The target is an AAA+ ATPase domain-containing protein from Pseudomonadota.

Target sequence: MKTNNAVDAARLSLLLNELRLPAIKVMWPQFAEQADKEGWHAARFLAAITEHELAERDRRRIERHLAEARLLPGKTLDAFEFEAVPMISKAQVMAITAGDSWLEKGANLLLFGPPGGGKSHLASAIGLALIENGWRVMFTRTTDLVQKLQVARRELGLEAAINRLDRFHLLILDDLAYVTKDQAEWLLCTSRRVAKDNSGLPLPSPLLILR

Starting minibinder sequence: MLLRRGRAYNADGNLLFQISVYEDDDGLLDVDLEYPLPDGTPGLGLKYEGLDFESAEDAQDLLIEFALEDSDDDDITIEYEDSEAYRRRLRRNR

Predicted complex (target, then binder):
């Protein structure tokens, strides 16, 4: 019986690799030990390990979406000092992070106030929370995005560049005031035009704009 | 076009925020939430652009609800003002 257990474990490891179930591969021995101690029926054990795989896939997906978002490091809602902006409620910020009051409807959100008032921190923290709720986000300086799109236009690749932006549910634009009025209008029209012209997209690509 | 405004006051009569609802040329709503600081300096503000609500009242009420949900103040009064153009529209739709 000892050799059967070792052969079964080795075979299971190979099967889990082939099925691409890495969270189960790492953790199934711990779940099995718990199941034996607690007397779980087979269905409960199967549910526990499959739920773990799904949770780990969700965590890895969030990590990938965080990496592409280029948010400000360490700028979370927990680190945000709401005491410095007492007029904006936590509940309102949490509603923004759910996205159903504005982002799902295709609305833009403009965050404005004095310099040094925490706008970039709050926008980055909102972006993080949106990603955790399943939204894809990109944070970028407005001047950088304008330059990138102007290079793409000169190289006859503007449509491809805009299509790459359409993969994001939200673009967070920092420093809009540092571009000309014409550049800002061009960027906003170009972004909205691509979203409207793509018949496969159900909604315009909304913006979070920091001023 | 401005449709309506709301102003939220605490029990002491201090203005907590103003919420203004506009309609754009496509019939979508823009909503400005403005938070005056007690000393008159600018604070953070929010502007939603392109909301697709059935009415200005629905958009306003939802965003006010979020703005007040964590408030410790139980005696908040909201004063509403419809624009003249919006009042005419409401009369025609009776």
């Amino acid at each position: 019986m000892k050799t059967n257990n070792a052969v079964d474990a080795a075979r299971l490891s190979l099967l889990l690799n082939e099925l691409r179930l890495p969270a189960i591969k790492v953790m199934w021995p711990q779940f099995a030990e718990q199941a034996d101690k607690e007397g779980w029926h087979a269905a409960r054990f199967l549910a526990a390990i499959t739920e773990h795989e799904l949770a780990e896939r969700d965590r890895r997906r969030i990590e990938r979406h965080l990496a592409e978002a280029r948010l400000l490091p360490g700028k979370t809602l927990d680190a945000f000092e709401f005491e410095a902006v007492p007029m904006i409620s936590k509940a309102q910020v949490m509603a923004i992070t759910a996205g159903d009051s504005w982002l799902e409807k295709g609305a833009n959100l403009l965050l404005f106030g004095p310099p040094g008032g925490g706008k970039s921190h709050l926008a980055s923290a909102i972006g993080l929370a949106l990603i955790e709720n399943g939204w894809r986000v990109m944070f970028t300086r407005t001047t950088d995005l304008v330059q990138k799109l102007q290079v793409a236009r000169r190289e006859l690749g503007l449509e491809a560049a805009i299509n790459r932006l359409d993969r994001f549910h939200l673009l967070i634009l920092d420093d809009l005031a540092y571009v000309t009025k014409d550049q800002a209008e061009w960027l906003l029209c170009t972004s909205r035009r691509v979203a409207k012209d793509n018949s496969g997209l159900p909604l315009p690509s909304p913006l979070l704009i920091l001023r | 076009m401005l449709l309506r405004r709301g102003r939220a006051y605490n029990a002491d009569g201090n203005l907590l925020f103003q919420i203004s609802v506009y309609e754009d040329d496509d019939g979508l709503l823009d909503v400005d939430l403005e938070y005056p600081l007690p000393d008159g300096t600018p604070g953070l503000g929010l502007k939603y652009e392109g909301l697709d609500f059935e009415s200005a009242e629905d958009a306003q009420d939802l965003l006010i609800e979020f703005a007040l949900e964590d408030s410790d103040d139980d005696d908040i009064t909201i004063e509403y003002e419809d624009s003249e153009a919006y009042r005419r529209r409401l009369r025609r739709n009776r």

All structures and binding changes described here are computed predictions rather than laboratory measurements.

## Asp32Glu and Tyr48Phe

What do Asp32Glu and Tyr48Phe, in the binder's third and fourth strands, do together? The design scores above the start and becomes the parent sequence. Glu32 reaches the target's Phe112, whereas the shorter aspartate had no steady partner. Phe48 lies against the target's Trp102 and Leu109, as tyrosine did, but brings no hydroxyl to that hydrophobic patch. Either mutation could be responsible.

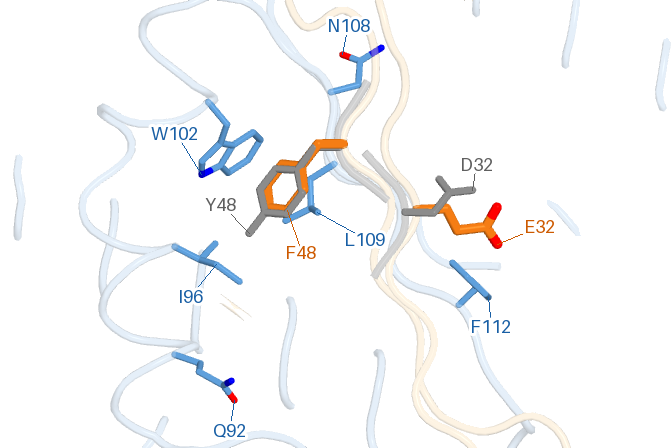
Asp32Glu and Tyr48Phe, with old side chains in gray, new ones in orange, and target residues including Trp102, Leu109 and Phe112 in blue. The close-ups each come from a single predicted structure, whose polar contacts are dashed; the text counts only contacts that most of the models share.

## Phe48Tyr

What if Phe48Tyr restores the hydroxyl while Glu32 stays? Computed binding goes down sharply. Both rings meet the target's Trp102 and Leu109, so the contacts offer little explanation, but in this sequence phenylalanine clearly matters, and it stays.

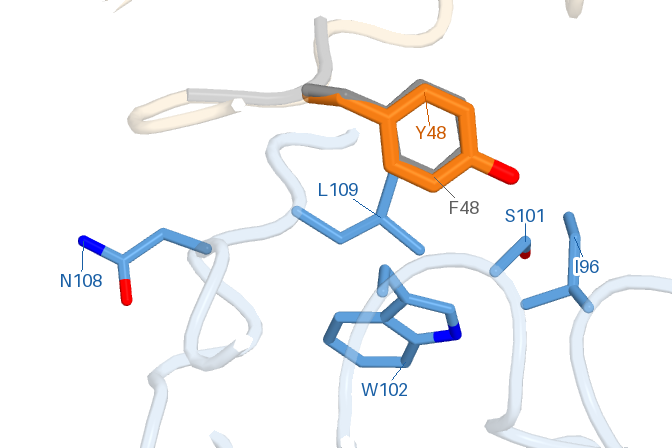
Phe48Tyr beside the target's Ile96, Trp102 and Leu109.

## Phe48Val

How does a smaller hydrophobic residue, Phe48Val, compare? It ranks far lower than the parent sequence. The binder can no longer be placed reliably, so its new contacts are unknown. Valine may be too short to cover the target's Trp102 and Leu109 as a ring does.

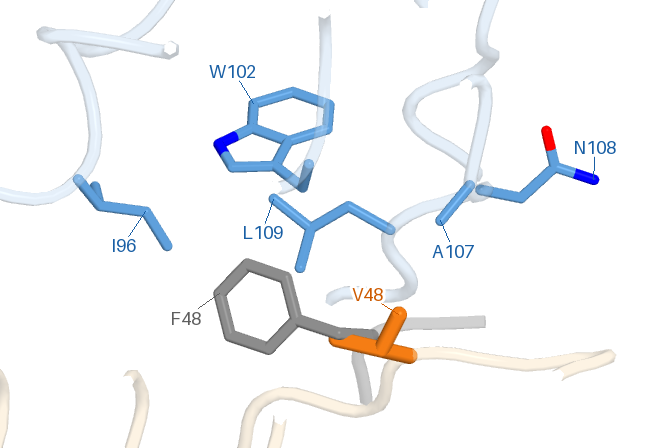
Phe48Val with the target's Trp102 and Leu109.

## Glu49Arg

What does reversing a fourth-strand charge with Glu49Arg do? This design scores far below the parent sequence. Glu49 pairs its backbone with the target's Asn108, while the arginine variant yields no trustworthy bound structure. Repulsion from nearby target arginines is one possible cause.

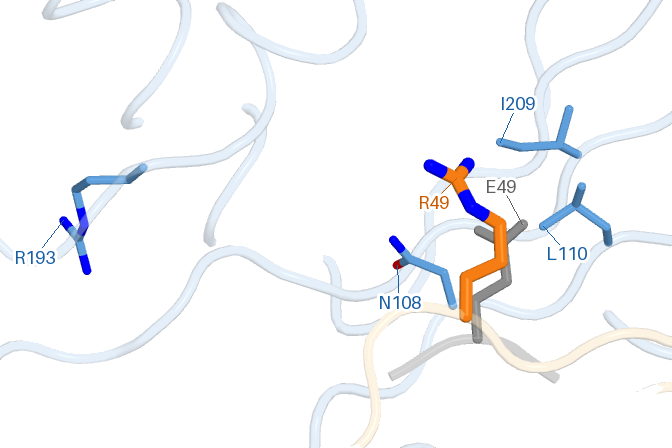
Glu49Arg near the target's Asn108, Leu110 and Arg193.

## Leu62Trp

What happens with Leu62Trp in the binder's first helix? Computed binding goes up, and Trp62 joins the parent sequence. Leucine had no consistent contact, but the larger indole reaches the target's Ser101, probably extending the interface. The binder's Tyr35 also gains a hydrogen bond to the target's Gln92.

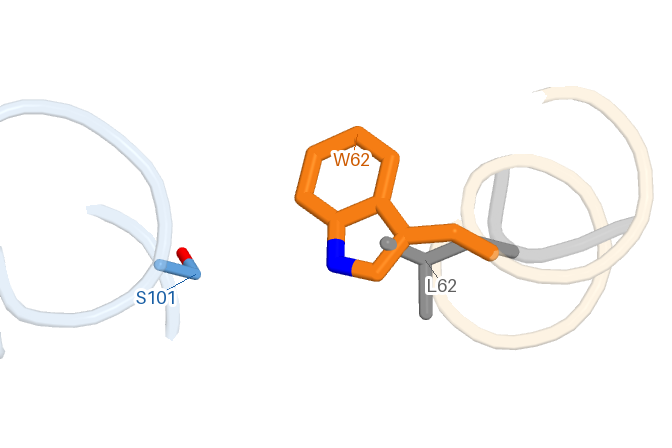
Leu62Trp next to the target's Ser101.

## Phe48Tyr alongside Trp62

How does Phe48Tyr fare with Trp62 present? It ranks about level with the parent sequence, which keeps Phe48. Either ring still rests on the target's Trp102 and Leu109, though the binder's Tyr35 and Phe66 lose hydrogen bonds to the target's Gln92. The hydroxyl's cost apparently depends on the surrounding sequence, for reasons the contacts leave unclear.

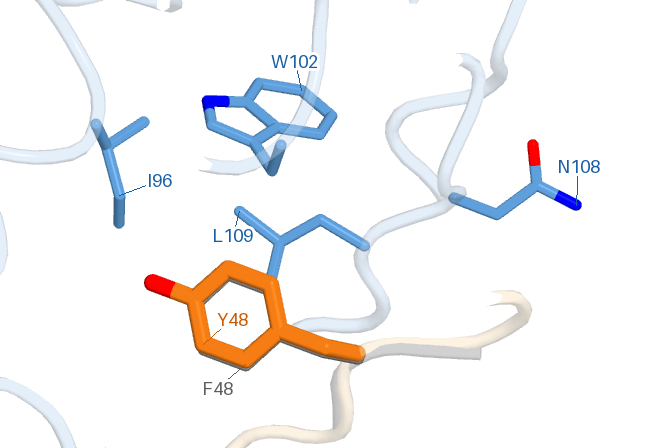
Phe48Tyr with the target's Trp102, Asn108 and Leu109.

## Glu34Arg and Gly50Ser

What about Glu34Arg in the third strand with Gly50Ser in the fourth? The pair scores below the parent sequence. Binder residue 34 still leans on the target's Phe112, and residue 50 still grazes the target's Ala107. Charge reversal or the loss of glycine's flexibility could be to blame, but the contacts cannot tell us.

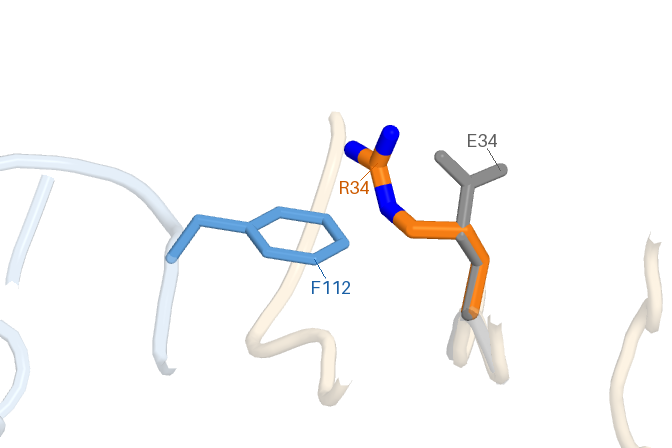
Glu34Arg beside the target's Phe112.

## Glu49Phe

How does trading an acid for a ring, Glu49Phe, play out? Computed binding goes down. Phe49 keeps the backbone pairing with the target's Asn108, but its side chain settles against that residue, whereas glutamate lay against the target's Leu110. The pairing alone seems insufficient, and a nonpolar ring may suit this partly polar spot less well.

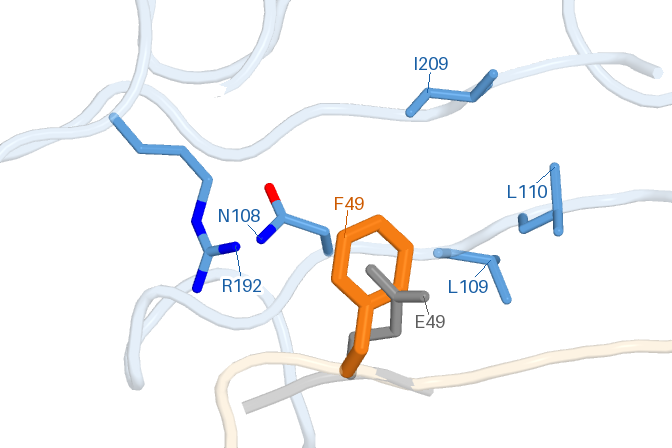
Glu49Phe among the target's Asn108, Leu110 and Arg192.

## Gly45Leu and Gly50Leu

What if two fourth-strand glycines gain side chains through Gly45Leu and Gly50Leu? The design ranks far lower. Leu45 keeps glycine's backbone hydrogen bond to the target's Phe112 and now presses against that residue, while the binder's Glu32 and Glu34 lose contact with it. Leu50 only brushes the target around Ala107. Crowding at position 45 is plausible, though neither mutation is tested alone.

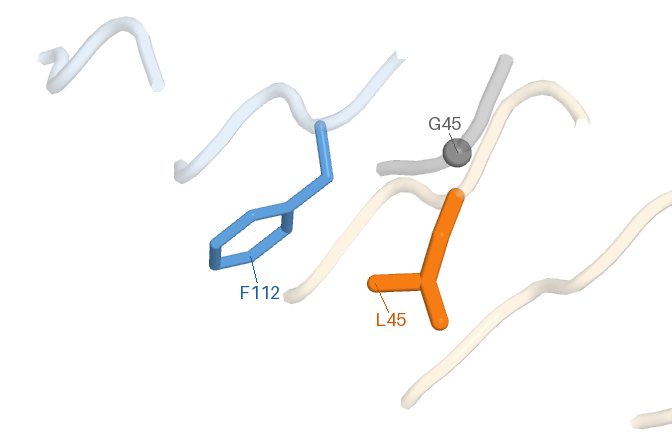
Gly45Leu with the target's Phe112.

## Leu37Ala and Lys47Leu

Where does a design land with Leu37Ala in a loop and Lys47Leu in the fourth strand? It scores below the parent sequence. Neither residue at binder position 37 touches the target steadily. Leu47 retains the backbone bond to the target's Leu110 and adds packing there, so the contacts do not account for the drop.

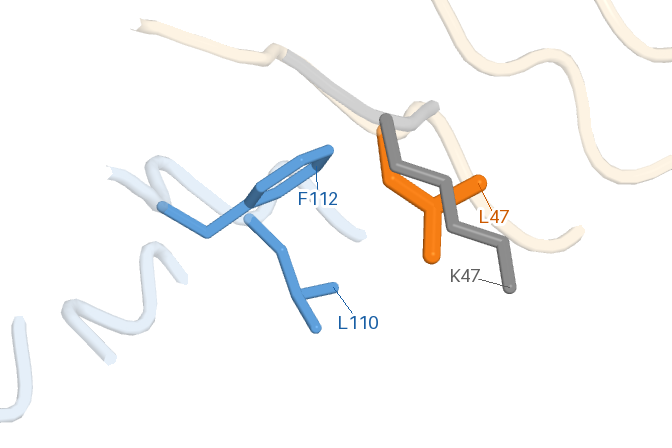
Lys47Leu near the target's Leu110 and Phe112.

## Lys47Asn

What does the polar mutation Lys47Asn do alone? Computed binding goes down. Like leucine, asparagine preserves the backbone bond and adds contact with the target's Leu110. Both replacements remove a long, positively charged side chain, suggesting that lysine contributes something these contacts miss.

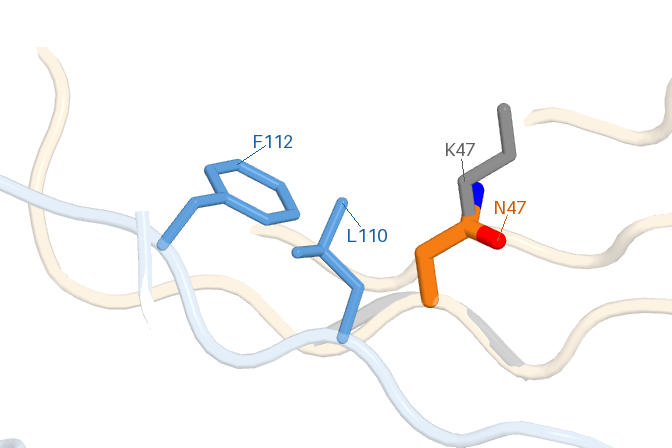
Lys47Asn beside the target's Leu110 and Phe112.

## Tyr35Ile

How does Tyr35Ile, in a binder loop, compare? It scores about the same, and the parent sequence keeps tyrosine. Isoleucine maintains contact with the target's Met87 but gives up the hydrogen bond to the target's Gln92. Hydrophobic packing on the methionine may be this position's main job.

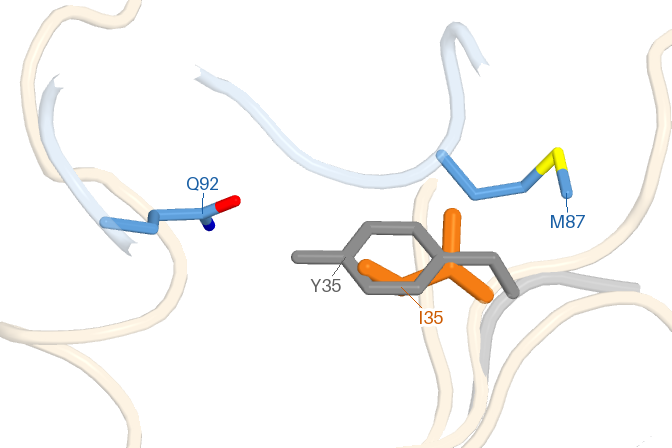
Tyr35Ile with the target's Met87 and Gln92.

## Glu49Tyr

What about a more polar ring, Glu49Tyr? This design ranks lower than the parent sequence. The backbone pairing survives, while the side chain shifts from the target's Leu110 to its Asn108 and Arg192. With arginine, phenylalanine and tyrosine all falling short, glutamate's negative charge is a likely advantage.

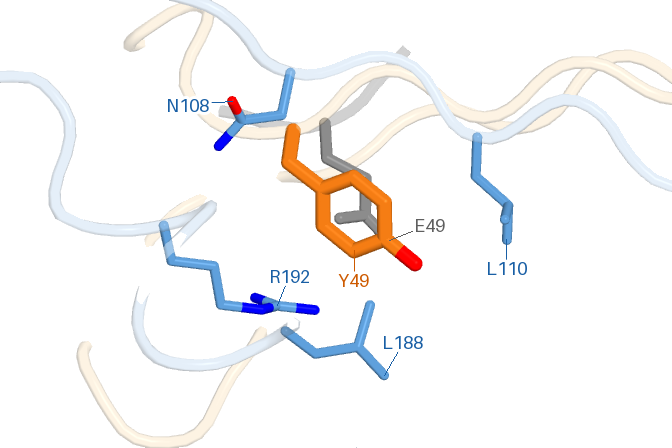
Glu49Tyr among the target's Asn108, Leu110 and Arg192.

## Glu34Asp

Does shortening a third-strand acid with Glu34Asp change anything? Computed binding holds roughly steady, and the mutation is not kept. Both acids touch the target's Phe112, so glutamate's extra length appears dispensable.

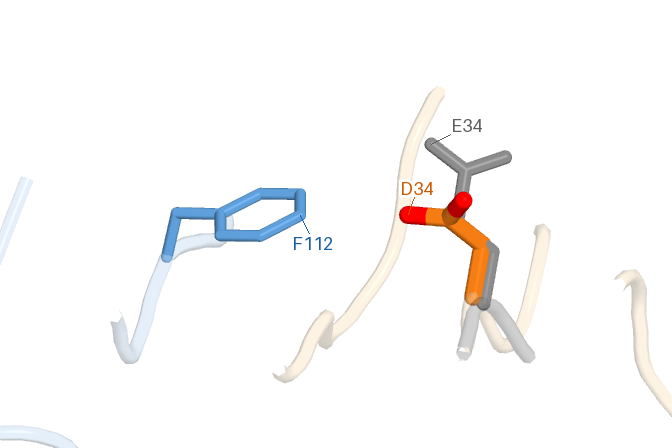
Glu34Asp next to the target's Phe112.

## Glu32Met and Gly43Trp

What comes of pairing Glu32Met with the loop mutation Gly43Trp? The design roughly ties with the parent sequence, which stays unchanged. Met32 meets the target's Phe112 as glutamate did, hinting that this contact needs no charge. Gly43 skimmed the target from Phe112 to Pro114, and Trp43, despite its bulk, only grazes the target's Gly113.

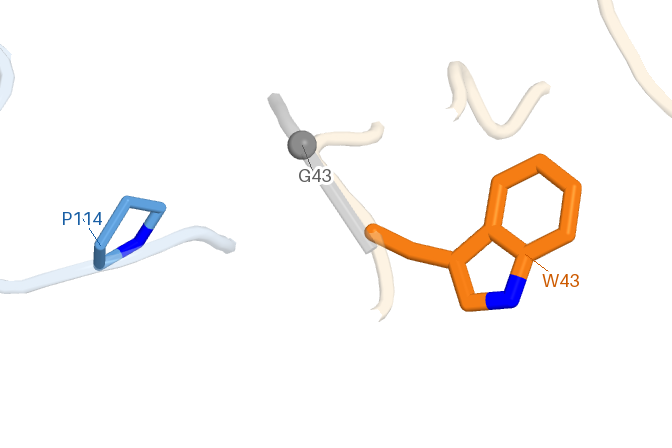
Gly43Trp near the target's Pro114.

## Glu34Ala and Glu69Val

What if Glu34Ala and Glu69Val replace two acids, one in a strand and one in a loop? The design ranks higher, and both mutations enter the parent sequence. Ala34 still touches the target's Phe112. Where Glu69 made only glancing contact, Val69 nestles against Ala91 and Gln92 on a target helix. Compact nonpolar side chains may be easier to bury here than charged ones, but the credit cannot be divided.

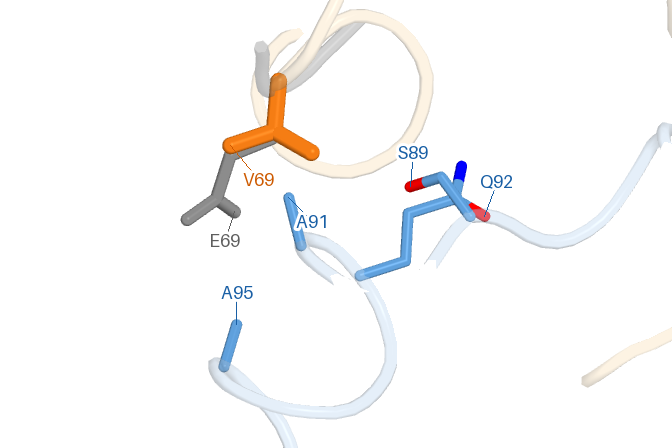
Glu69Val beside the target's Ser89, Ala91, Gln92 and Ala95.

## Leu44Ile and Asp70Leu

How do the loop mutations Leu44Ile and Asp70Leu fare? Computed binding goes down steeply. Ile44 stays on the target's Ile88 but trades the target's Lys119 for Val85, while binder residue 70 moves from the target's Ala91 to Ser89 and Gln92. Losses elsewhere include the salt bridge between the binder's Asp26 and the target's Lys196, suggesting that one or both mutations shift how the binder sits.

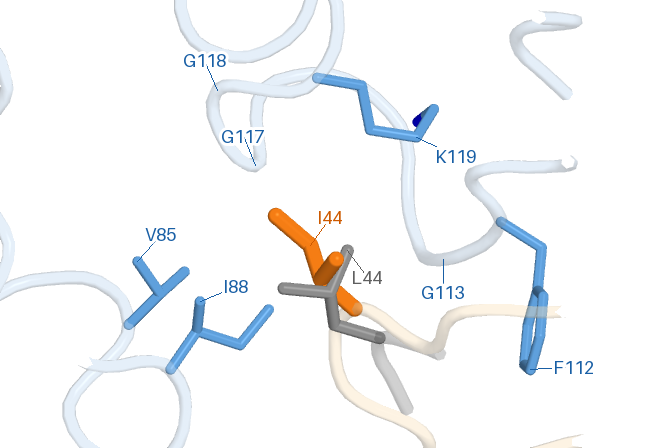
Leu44Ile among the target's Val85, Ile88 and Lys119.

## What the predictions favor

The best design carries Asp32Glu, Glu34Ala, Tyr48Phe, Leu62Trp and Glu69Val, and its predicted binding is far above that of the start, with a confidently modelled interface.

Final sequence: MLLRRGRAYNADGNLLFQISVYEDDDGLLDVELAYPLPDGTPGLGLKFEGLDFESAEDAQDWLIEFALVDSDDDDITIEYEDSEAYRRRLRRNR

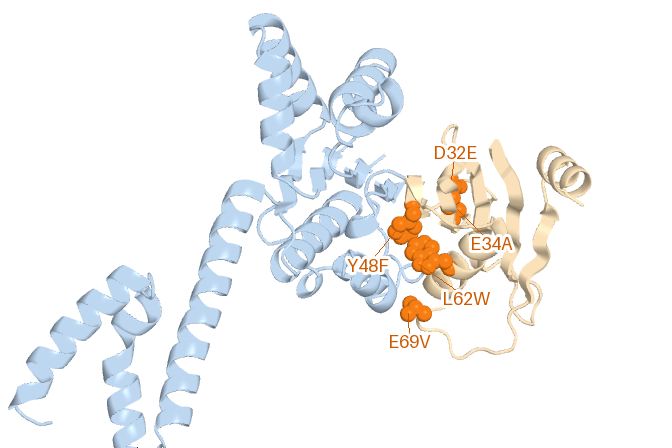
The final complex, with the target in pale blue, the binder in pale orange, and side chains that differ from the start as orange spheres.

The predictions favor a binder strand that pairs through the backbones of Gly45, Lys47 and Glu49 with the target's Phe112, Leu110 and Asn108. Along it, they prefer lysine at 47, an aromatic ring at 48 (most dependably phenylalanine) against the target's Trp102 and Leu109, and glutamate at 49, which forms a salt bridge with the target's Arg192 in the final model.

Beyond that strand, they favor tryptophan at binder position 62, reaching the target's Ser101, while the binder's nonpolar Phe66 and Val69 cover the target helix around Gln92. Valine's benefit is seen only together with Ala34. Binder position 35 accepts either tyrosine or isoleucine against the target's Met87.

The predictions argue against shrinking binder residue 48 to valine, replacing Lys47, or putting arginine or a ring at 49. They also disfavor the pairs Gly45Leu with Gly50Leu, Glu34Arg with Gly50Ser, and Leu44Ile with Asp70Leu.